The target is a hemerythrin HHE cation binding domain-containing protein from Actinomycetes.

Target sequence: MEPVTNADTELAAVRARRAELRGTLDYVEITLAAPAYGRAVVWGETVHDALVTLAGDFAAHVEVTEGPGGLHQTILTGDVRLTHGVDQLTAEHQQLAAEIASLVVDSDGPVGKEHVTELRDRATALLAHLIRHRQRGADLVYEAYETDIGGAG

Starting minibinder: LKKLFFSISFKDLAVIRFFLRLARRIMKNSDDGDSDSIDRLIKLFKRASKKNDDLFEEFLKSLKKLMKK

A model of the two together, with the target as the first chain:
């Protein structure tokens, strides 16, 4: 039985969190597109629950990438030329966490029909930002290890 | 030759696919699929494209094909 390297363990953790996050992103998309006419309160509750799940899945992703013992520190130990890419992703983690938190707060409580449009627009912009972020993360891993980390999209 | 699409990246393609997928879902729901919803989506994409005209035109082209169905 060979020992698993730190990078192999960290890559596996990132793959798992990326797959989990991808699934949650799909769920949020479905809830945003669901019919809201005459159902704004139920629609809002469903979107809020999806955003709460997203907040948790995103925090777990941040931990396995930039957290203590995470993949990004291992990447920089192996190749300091990747510092700019890591720093960009770290800054995006802060921005995305703030965007998600804001939407969780603003979707908490009864949603009126005019609020549906605003929440759908804001959450759509968040998902676009997350999709670009996830691709940027995959590009970093490919540059570091020439491996497809998966879960793009 | 290779300059037909100056700044369309894999990240850009992923975003186009996301917006088209969302448009398709909205149009299947006639209650929320009116022209205002699609117009709002176009405005959101324009913001997300960060003034990349080639990306925005590719999105509009693809959206027009989707709406023909």
């Amino acid at each position: 039985m060979e020992p698993v390297t730190n990078a192999d363990t960290e890559l596996a953790a990132v793959r798992a969190r990326r797959a989990e996050l991808r699934g949650t992103l799909d769920y949020v998309e479905i809830t945003l597109a669901a019919p809201a006419y005459g159902r704004a309160v139920v629609w809002g509750e469903t979107v809020h629950d999806a955003l709460v799940t997203l907040a948790g899945d995103f925090a777990a992703h941040v931990e396995v990438t930039e957290g203590p013992g995470g993949l990004h520190q291992t990447i920089l130990t192996g190749d300091v030329r990747l510092t700019h890419g890591v720093d960009q992703l770290t800054a995006e983690h802060q921005q995305l966490a703030a965007e998600i938190a804001s939407l969780v707060v603003d979707s908490d409580g009864p949603v009126g029909k005019e609020h549906v449009t605003e929440l759908r627009d804001r959450a759509t912009a968040l998902l676009a930002h997350l999709i670009r972020h996830r691709q940027r993360g995959a590009d970093l891993v490919y540059e570091a290890y020439e491996t497809d980390i998966g879960g793009a999209g | 030759l290779k300059k037909l699409f100056f700044s369309i990246s894999f990240k850009d393609l992923a975003v186009i696919r996301f917006f088209l997928r969302l448009a398709r879902r909205i149009m299947k729901n006639s209650d929320d699929g009116d022209s205002d919803s699609i117009d709002r989506l176009i405005k959101l994409f324009k913001r997300a494209s960060k003034k990349n005209d080639d990306l925005f035109e590719e999105f509009l082209k693809s959206l027009k094909k989707l709406m023909k169905k």

Every structure and outcome below comes from computational prediction, and none has been measured.

The first design combines Lys11Tyr, Arg25Val and Ala48Glu, and it is predicted to be tolerated, with no clear gain. On the binder's first helix, Tyr11 swaps a salt bridge to the target's Asp139 for a hydrogen bond, and removes a positive charge from beside target Arg136. Val25 still touches target Ala33 but gives up the salt bridge to Glu29. On the second helix, Glu48 hydrogen-bonds to target His129, replacing a backbone bond to Arg132. Gains and losses may cancel, and the starting sequence remains the parent.

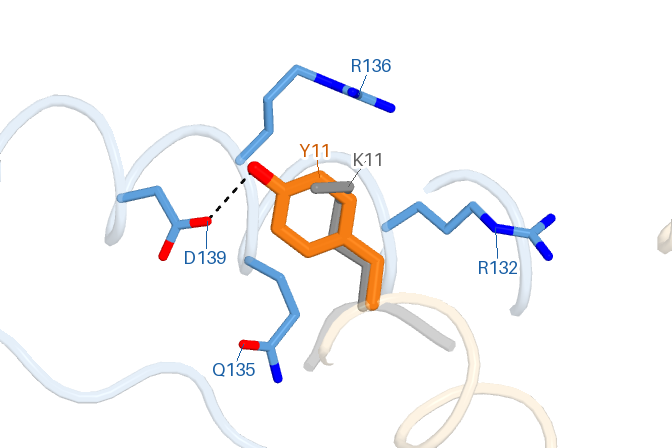
Lys11Tyr beside target Arg132, Gln135, Arg136 and Asp139, with the old side chain gray, the new one orange and target residues blue. Each close-up shows one of several predicted models, with close polar atoms joined by dashes; the description keeps to bonds found in a majority of the models.

Leu55Tyr, on the binder's third helix, is also predicted to be tolerated. The leucine only grazes the target's Arg132, while the longer tyrosine hydrogen-bonds to it. That bond brings no clear benefit, so the parent stays.

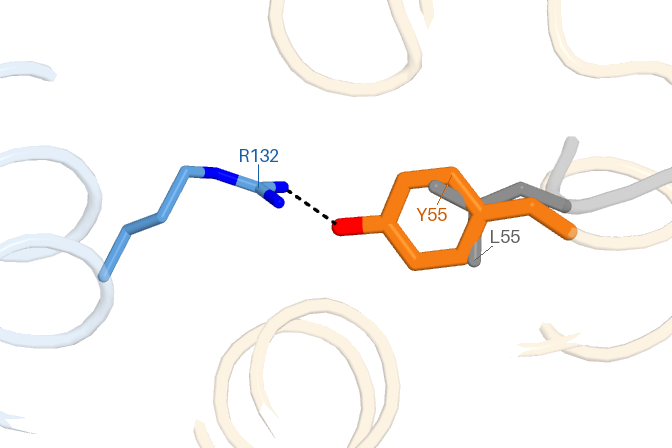
Leu55Tyr with target Arg132.

At the same position, Leu55Gln is predicted to be damaging. Glutamine makes no lasting contact with the target, but losing the slight touch on Arg132 hardly explains the drop. Since leucine and tyrosine both serve, a large hydrophobic surface here may help hold the binder's own helices together.

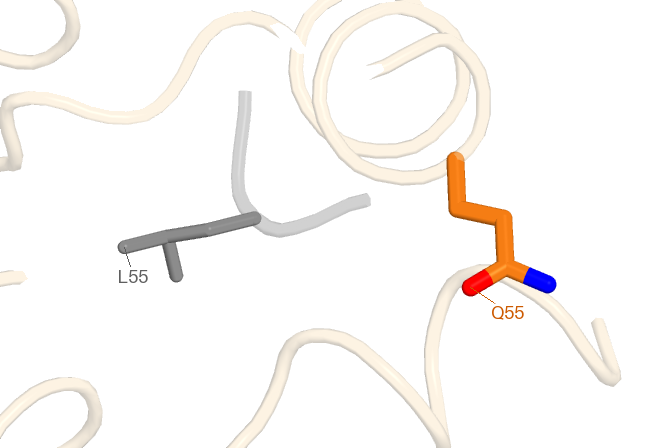
Leu55Gln, with the old binder laid onto the new pose and no target residue near enough to draw.

For Phe19Ile, the prediction is severely damaging. Phe19, on the first helix, rests against the target's Thr124 and Ala128, and isoleucine keeps hold of neither. The binder shifts, and its Lys11, Arg40 and Leu44 lose their packing against target Gln135, Thr117 and Asp121, respectively. A shorter, branched side chain probably cannot fill the space that the ring occupies.

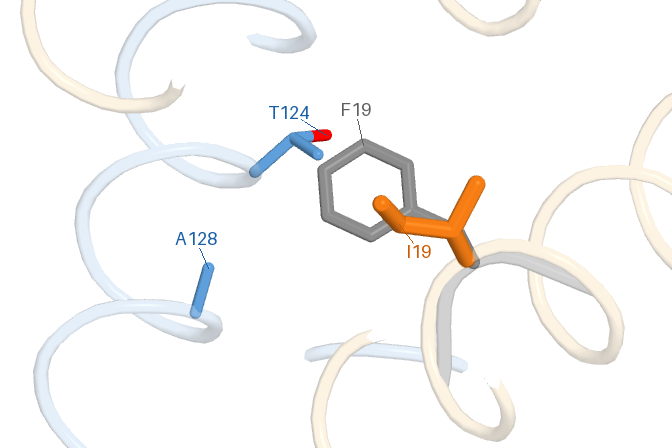
Phe19Ile with target Thr124 and Ala128.

Arg25Lys, Asp31His and Leu44Arg together are predicted to be severely damaging. In the parent, Arg25 pairs with the target's Glu29 and lies against Ala33, the loop residue Asp31 touches target Tyr37, and Leu44 covers target Asp121 and Thr124. The variant cannot be placed reliably on the target, so its new contacts are unknown and no single mutation can be blamed.

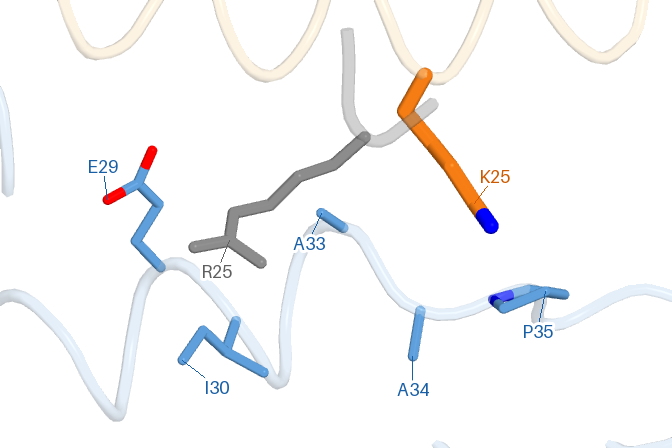
Arg25Lys with target Glu29, Ile30, Ala33, Ala34 and Pro35.

On its own, Arg25Tyr is predicted to be highly damaging. Again no trustworthy binding arrangement emerges. Tyrosine cannot form arginine's salt bridge to target Glu29, but the tolerated design with Val25 lacks that bridge too. The likelier trouble is a bulky, rigid ring next to target Ala33, although the other mutations accompanying valine make the comparison imperfect.

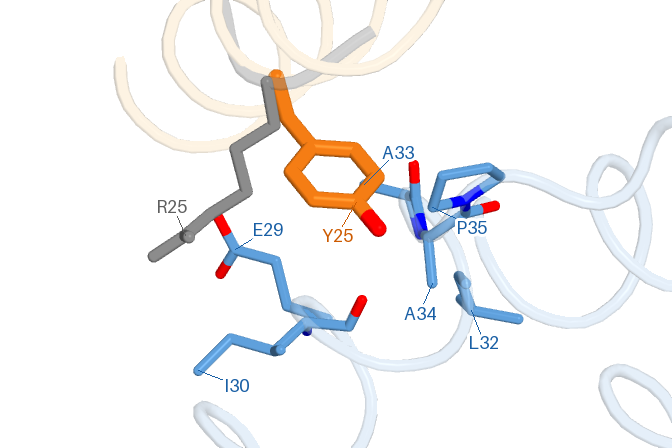
Arg25Tyr, laid onto the earlier design's pose, with target Glu29, Ile30, Leu32, Ala33, Ala34 and Pro35.

The charge reversal Lys11Glu is predicted to be advantageous. Lysine pairs with the target's Asp139 but sits uncomfortably close to Arg136. Glutamate forms salt bridges with both Arg132 and Arg136 and keeps the packing against Gln135. It now has Asp139 as a like-charged neighbor, and binder Lys50 comes near target Arg132, yet pairing with the arginines appears to outweigh both costs. This design becomes the parent.

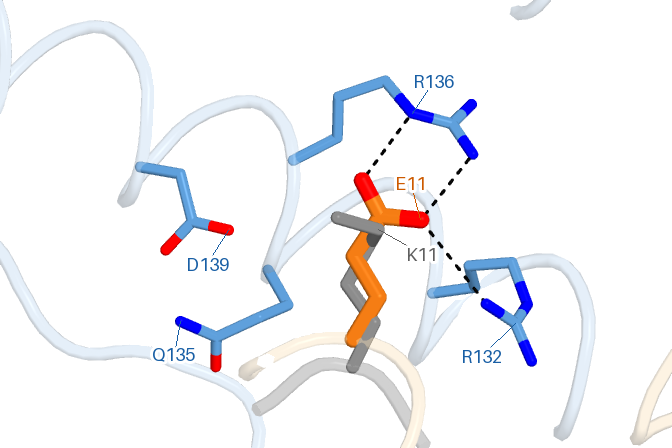
Lys11Glu with target Arg132, Gln135, Arg136 and Asp139.

Three first-helix mutations, Ala14Met, Arg17Glu and Arg21Met, are jointly predicted to be very damaging. Met14 only brushes the target's Ile131 and Gln135, much as alanine does, and Glu17 loses a faint contact with target Gly153. Met21 escapes a like charge at target Arg22 and still touches Glu29, but cannot form a salt bridge with it. Binder Leu22 picks up a contact with Glu29, while the bridge from binder Arg40 to target Asp121 disappears. The lost charge pairs are a plausible cause, though the mutations cannot be separated.

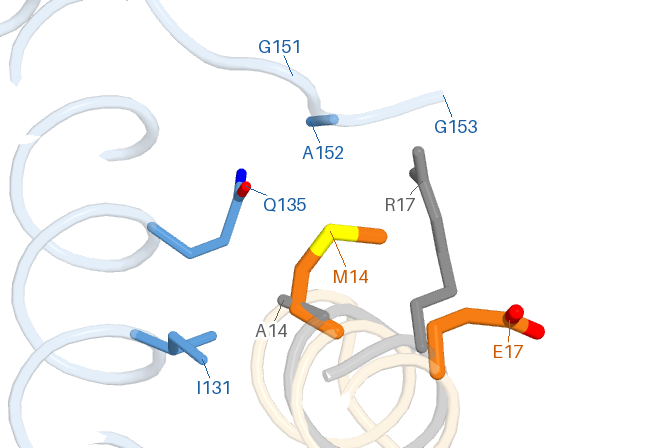
Ala14Met and Arg17Glu with target Ile131, Gln135, Gly151, Ala152 and Gly153.

Ser37Asn, on the second helix, is predicted to be neutral. Serine has no consistent target contact and asparagine only just reaches the target's Arg120, probably too little to matter. The parent keeps serine.

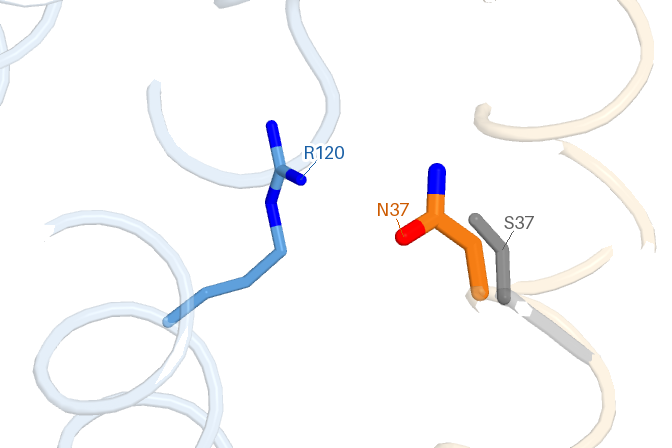
Ser37Asn with target Arg120.

Prediction marks Asn29Ala as severely damaging. Asn29 lies toward the end of the binder's first helix, against Pro35 in a target loop, and with alanine there the binder has no dependable placement. The asparagine may anchor this end of the interface or help shape the binder's adjoining loop, but the proline contact alone does not explain so large an effect.

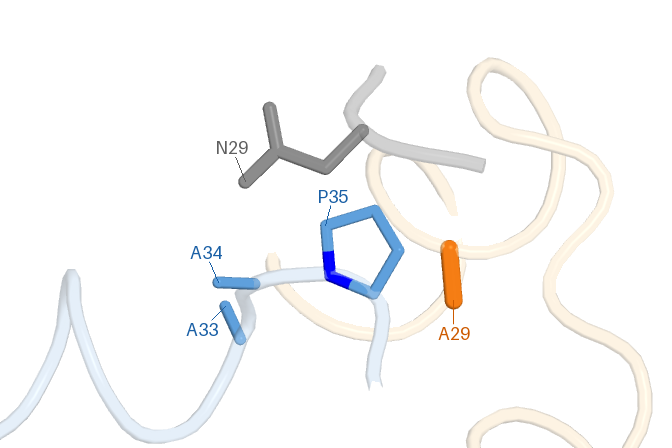
Asn29Ala, laid onto the earlier design's pose, with target Ala33, Ala34 and Pro35.

The combination of Phe10Arg, Leu22Met and Asp36Glu is predicted to be advantageous. Arg10 keeps phenylalanine's packing against the target's Gln135 and adds a salt bridge to Asp139, the acid left beside binder Glu11. Met22 lies against target Glu29, where leucine touched Thr124, and binder Phe19 also lets go of Thr124. Position 36, on the second helix, has no lasting target contact with either acid. The new bridge is an appealing explanation, but no design isolates it. All three mutations pass into the new parent.

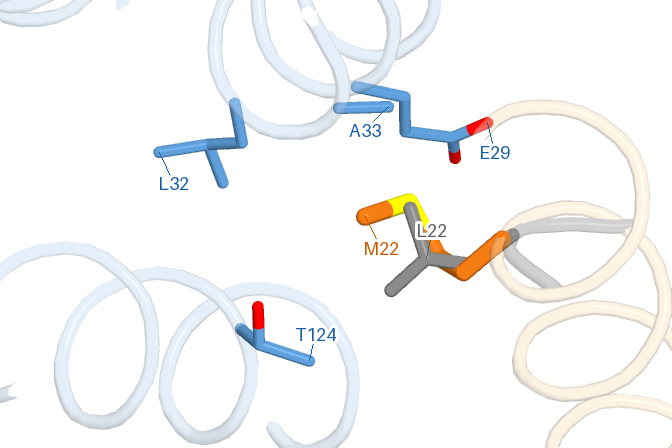
Leu22Met with target Glu29, Leu32, Ala33 and Thr124.

With Ile26Phe, Asp32Pro and Ala48Glu, the changes are predicted to be tolerated. Phe26 keeps isoleucine's contact with the target's Ala33 and extends to Arg120. In the binder's loop, Pro32 meets target Tyr37, and neighboring Asp31 hydrogen-bonds to the backbone of target Ala36 and Tyr37. Glu48 trades a slight touch on target Arg132 for a hydrogen bond to His129, while binder Arg25 loses contact with target Ile30. The broader footprint gives no clear improvement, and the parent is unchanged.

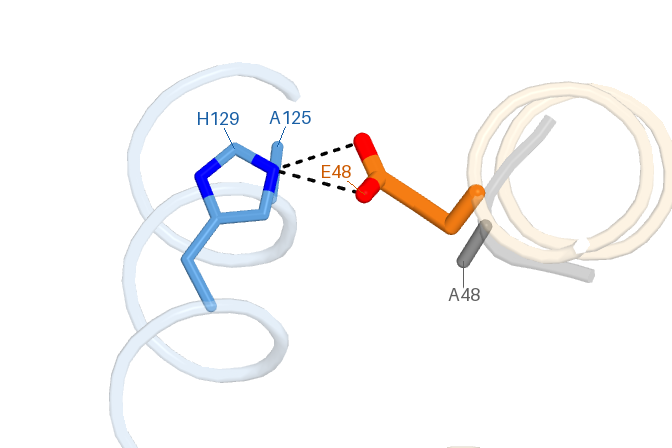
Ala48Glu with target Ala125 and His129.

Phe18Ala is predicted to be strongly damaging. From the middle of the first helix, the Phe18 ring fits among the target's Glu29, Thr124, Leu127, Ala128 and Ile131. Alanine reaches only Ile131. Binder Phe19 regains its contact with Thr124, but that apparently cannot make up for emptying this largely hydrophobic pocket.

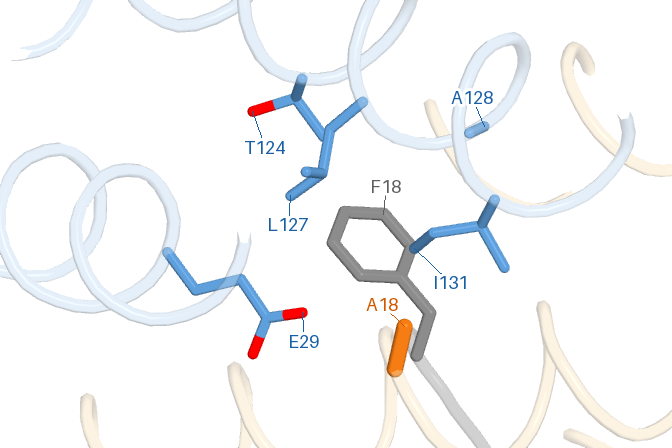
Phe18Ala with target Glu29, Thr124, Leu127, Ala128 and Ile131.

On the second helix, Leu44Val is predicted to be tolerated. Valine preserves leucine's packing against the target's Asp121 and Thr124 and adds Ala125. Binder Phe19 and Met22 also pick up target Thr124 and Ala33, respectively. A smaller aliphatic side chain seems sufficient here, though no better, so leucine stays.

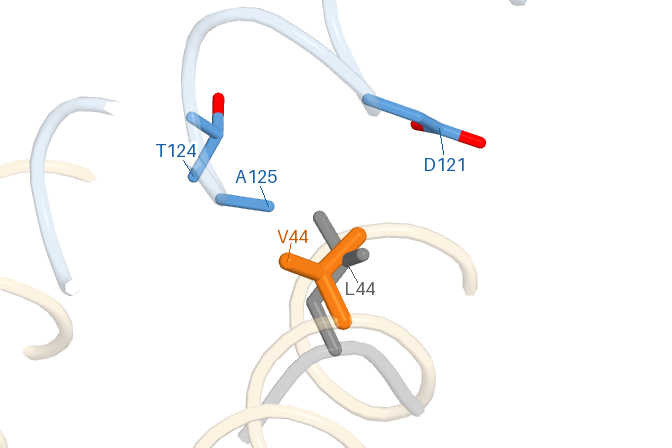
Leu44Val with target Asp121, Thr124 and Ala125.

Taken alone, Ile26Phe is predicted to be neutral. As before, the ring on the first helix keeps the contact with target Ala33 and reaches Arg120. There seems to be room for the extra bulk but little reward for it, and the mutation is not carried forward.

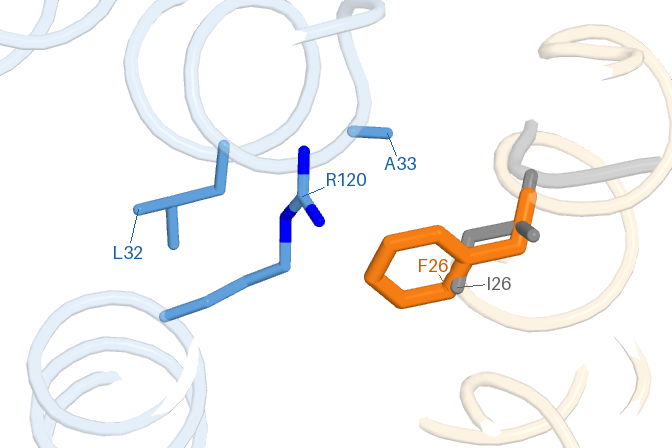
Ile26Phe with target Leu32, Ala33 and Arg120.

The set Phe18Ala, Asp32Pro and Lys69Gln is predicted to be damaging. Ala18 again touches only the target's Ile131, with binder Phe19 regaining Thr124. Positions 32 and 69, in the loop and at the C-terminus, make no lasting target contact before or after. Given the result for Phe18Ala alone, the missing ring is the likely cause. The contacts do not explain why the drop is smaller this time.

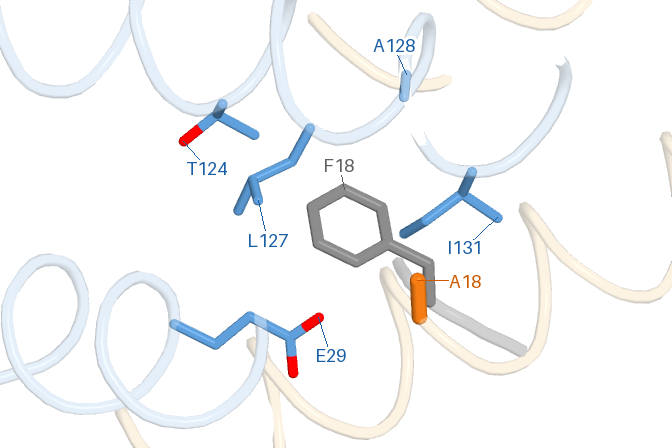
Phe18Ala with target Glu29, Thr124, Leu127, Ala128 and Ile131.

Gly33Asp, in the loop after the binder's first helix, is predicted to be tolerated. Neither residue engages the target consistently, so the added charge probably just faces solvent. The parent retains glycine.

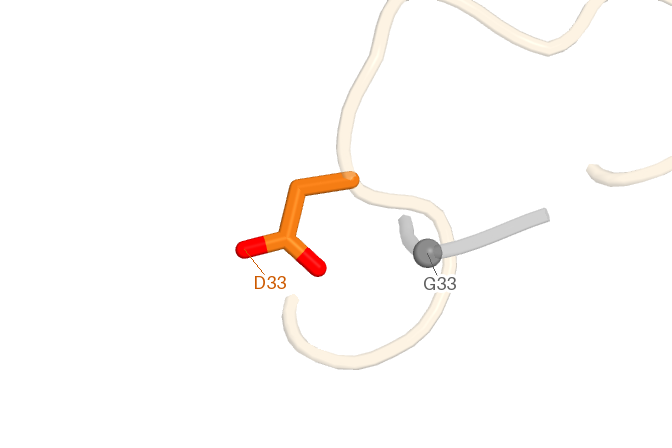
Gly33Asp, with the old binder laid onto the new pose and no target residue near enough to draw.

The predicted effect of Val15Met is neutral. Both side chains lie against the target's Arg132 from the first helix, and with methionine, binder Glu11 loses its packing against that arginine. The longer side chain seems to add nothing overall, so valine remains.

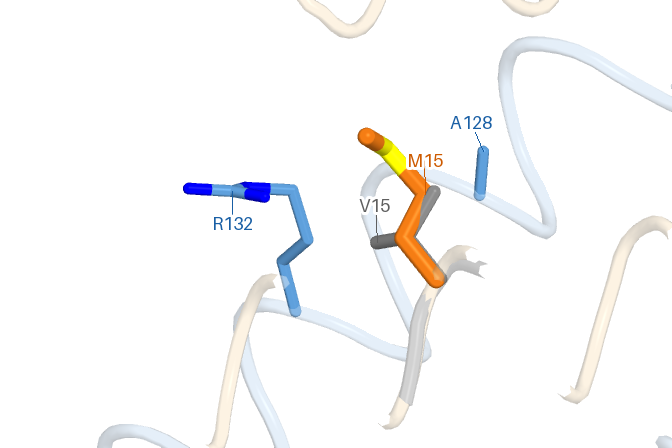
Val15Met with target Ala128 and Arg132.

Arg17Lys is predicted to be tolerated. Arginine only skims Ala152 near the target's C-terminus, and lysine keeps the charge while losing that touch. The contact appears dispensable, and the parent stands.

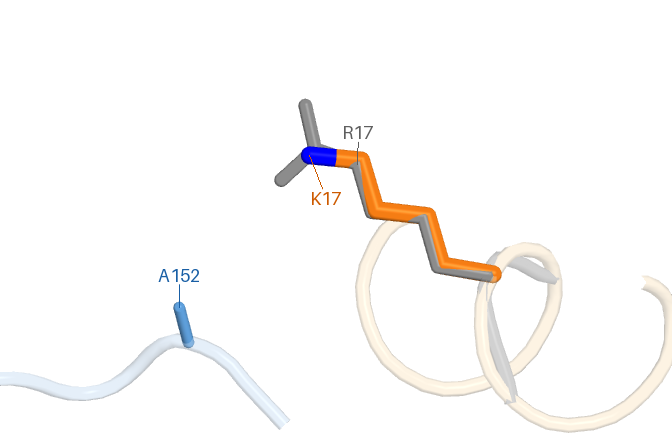
Arg17Lys with target Ala152.

The best design overall carries Phe10Arg, Lys11Glu, Leu22Met and Asp36Glu. It is predicted to be a large improvement on the start, with a confidently modelled interface.

Final sequence: LKKLFFSISREDLAVIRFFLRMARRIMKNSDDGDSESIDRLIKLFKRASKKNDDLFEEFLKSLKKLMKK

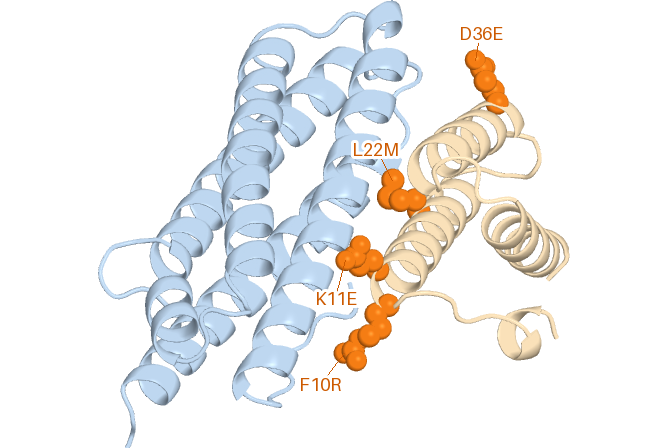
The final complex, with the target pale blue, the binder pale orange and the side chains that differ from the start shown as orange spheres.

For this target, the predictions favor a binder whose first helix supplies an aromatic center with matched charges on either side. Binder Phe18 fills the pocket around target Leu127, Ala128 and Ile131, and Phe19 lies beside it on Ala128. At one end, the preferred arrangement puts acids at binder positions 11 and 12 against target Arg132, with Glu11 also reaching Arg136. Arg10 pairs with target Asp139, though its benefit is seen only alongside other mutations.

At the other end, binder Arg21 and Arg25 pair with target Glu29, and Met22 packs against it. Binder Asn29 rests on target Pro35 and, in the final model, hydrogen-bonds to the backbone of Ala33. The second helix contributes Arg40 against target Asp121 and an aliphatic residue, leucine or valine, at position 44.

The predictions argue against shrinking either phenylalanine, and against tyrosine at binder position 25, alanine at 29 or glutamine at 55. Positions 15, 17, 26, 33 and 37 accept the single substitutions tried, but extra contacts around the rim bring no clear predicted gain.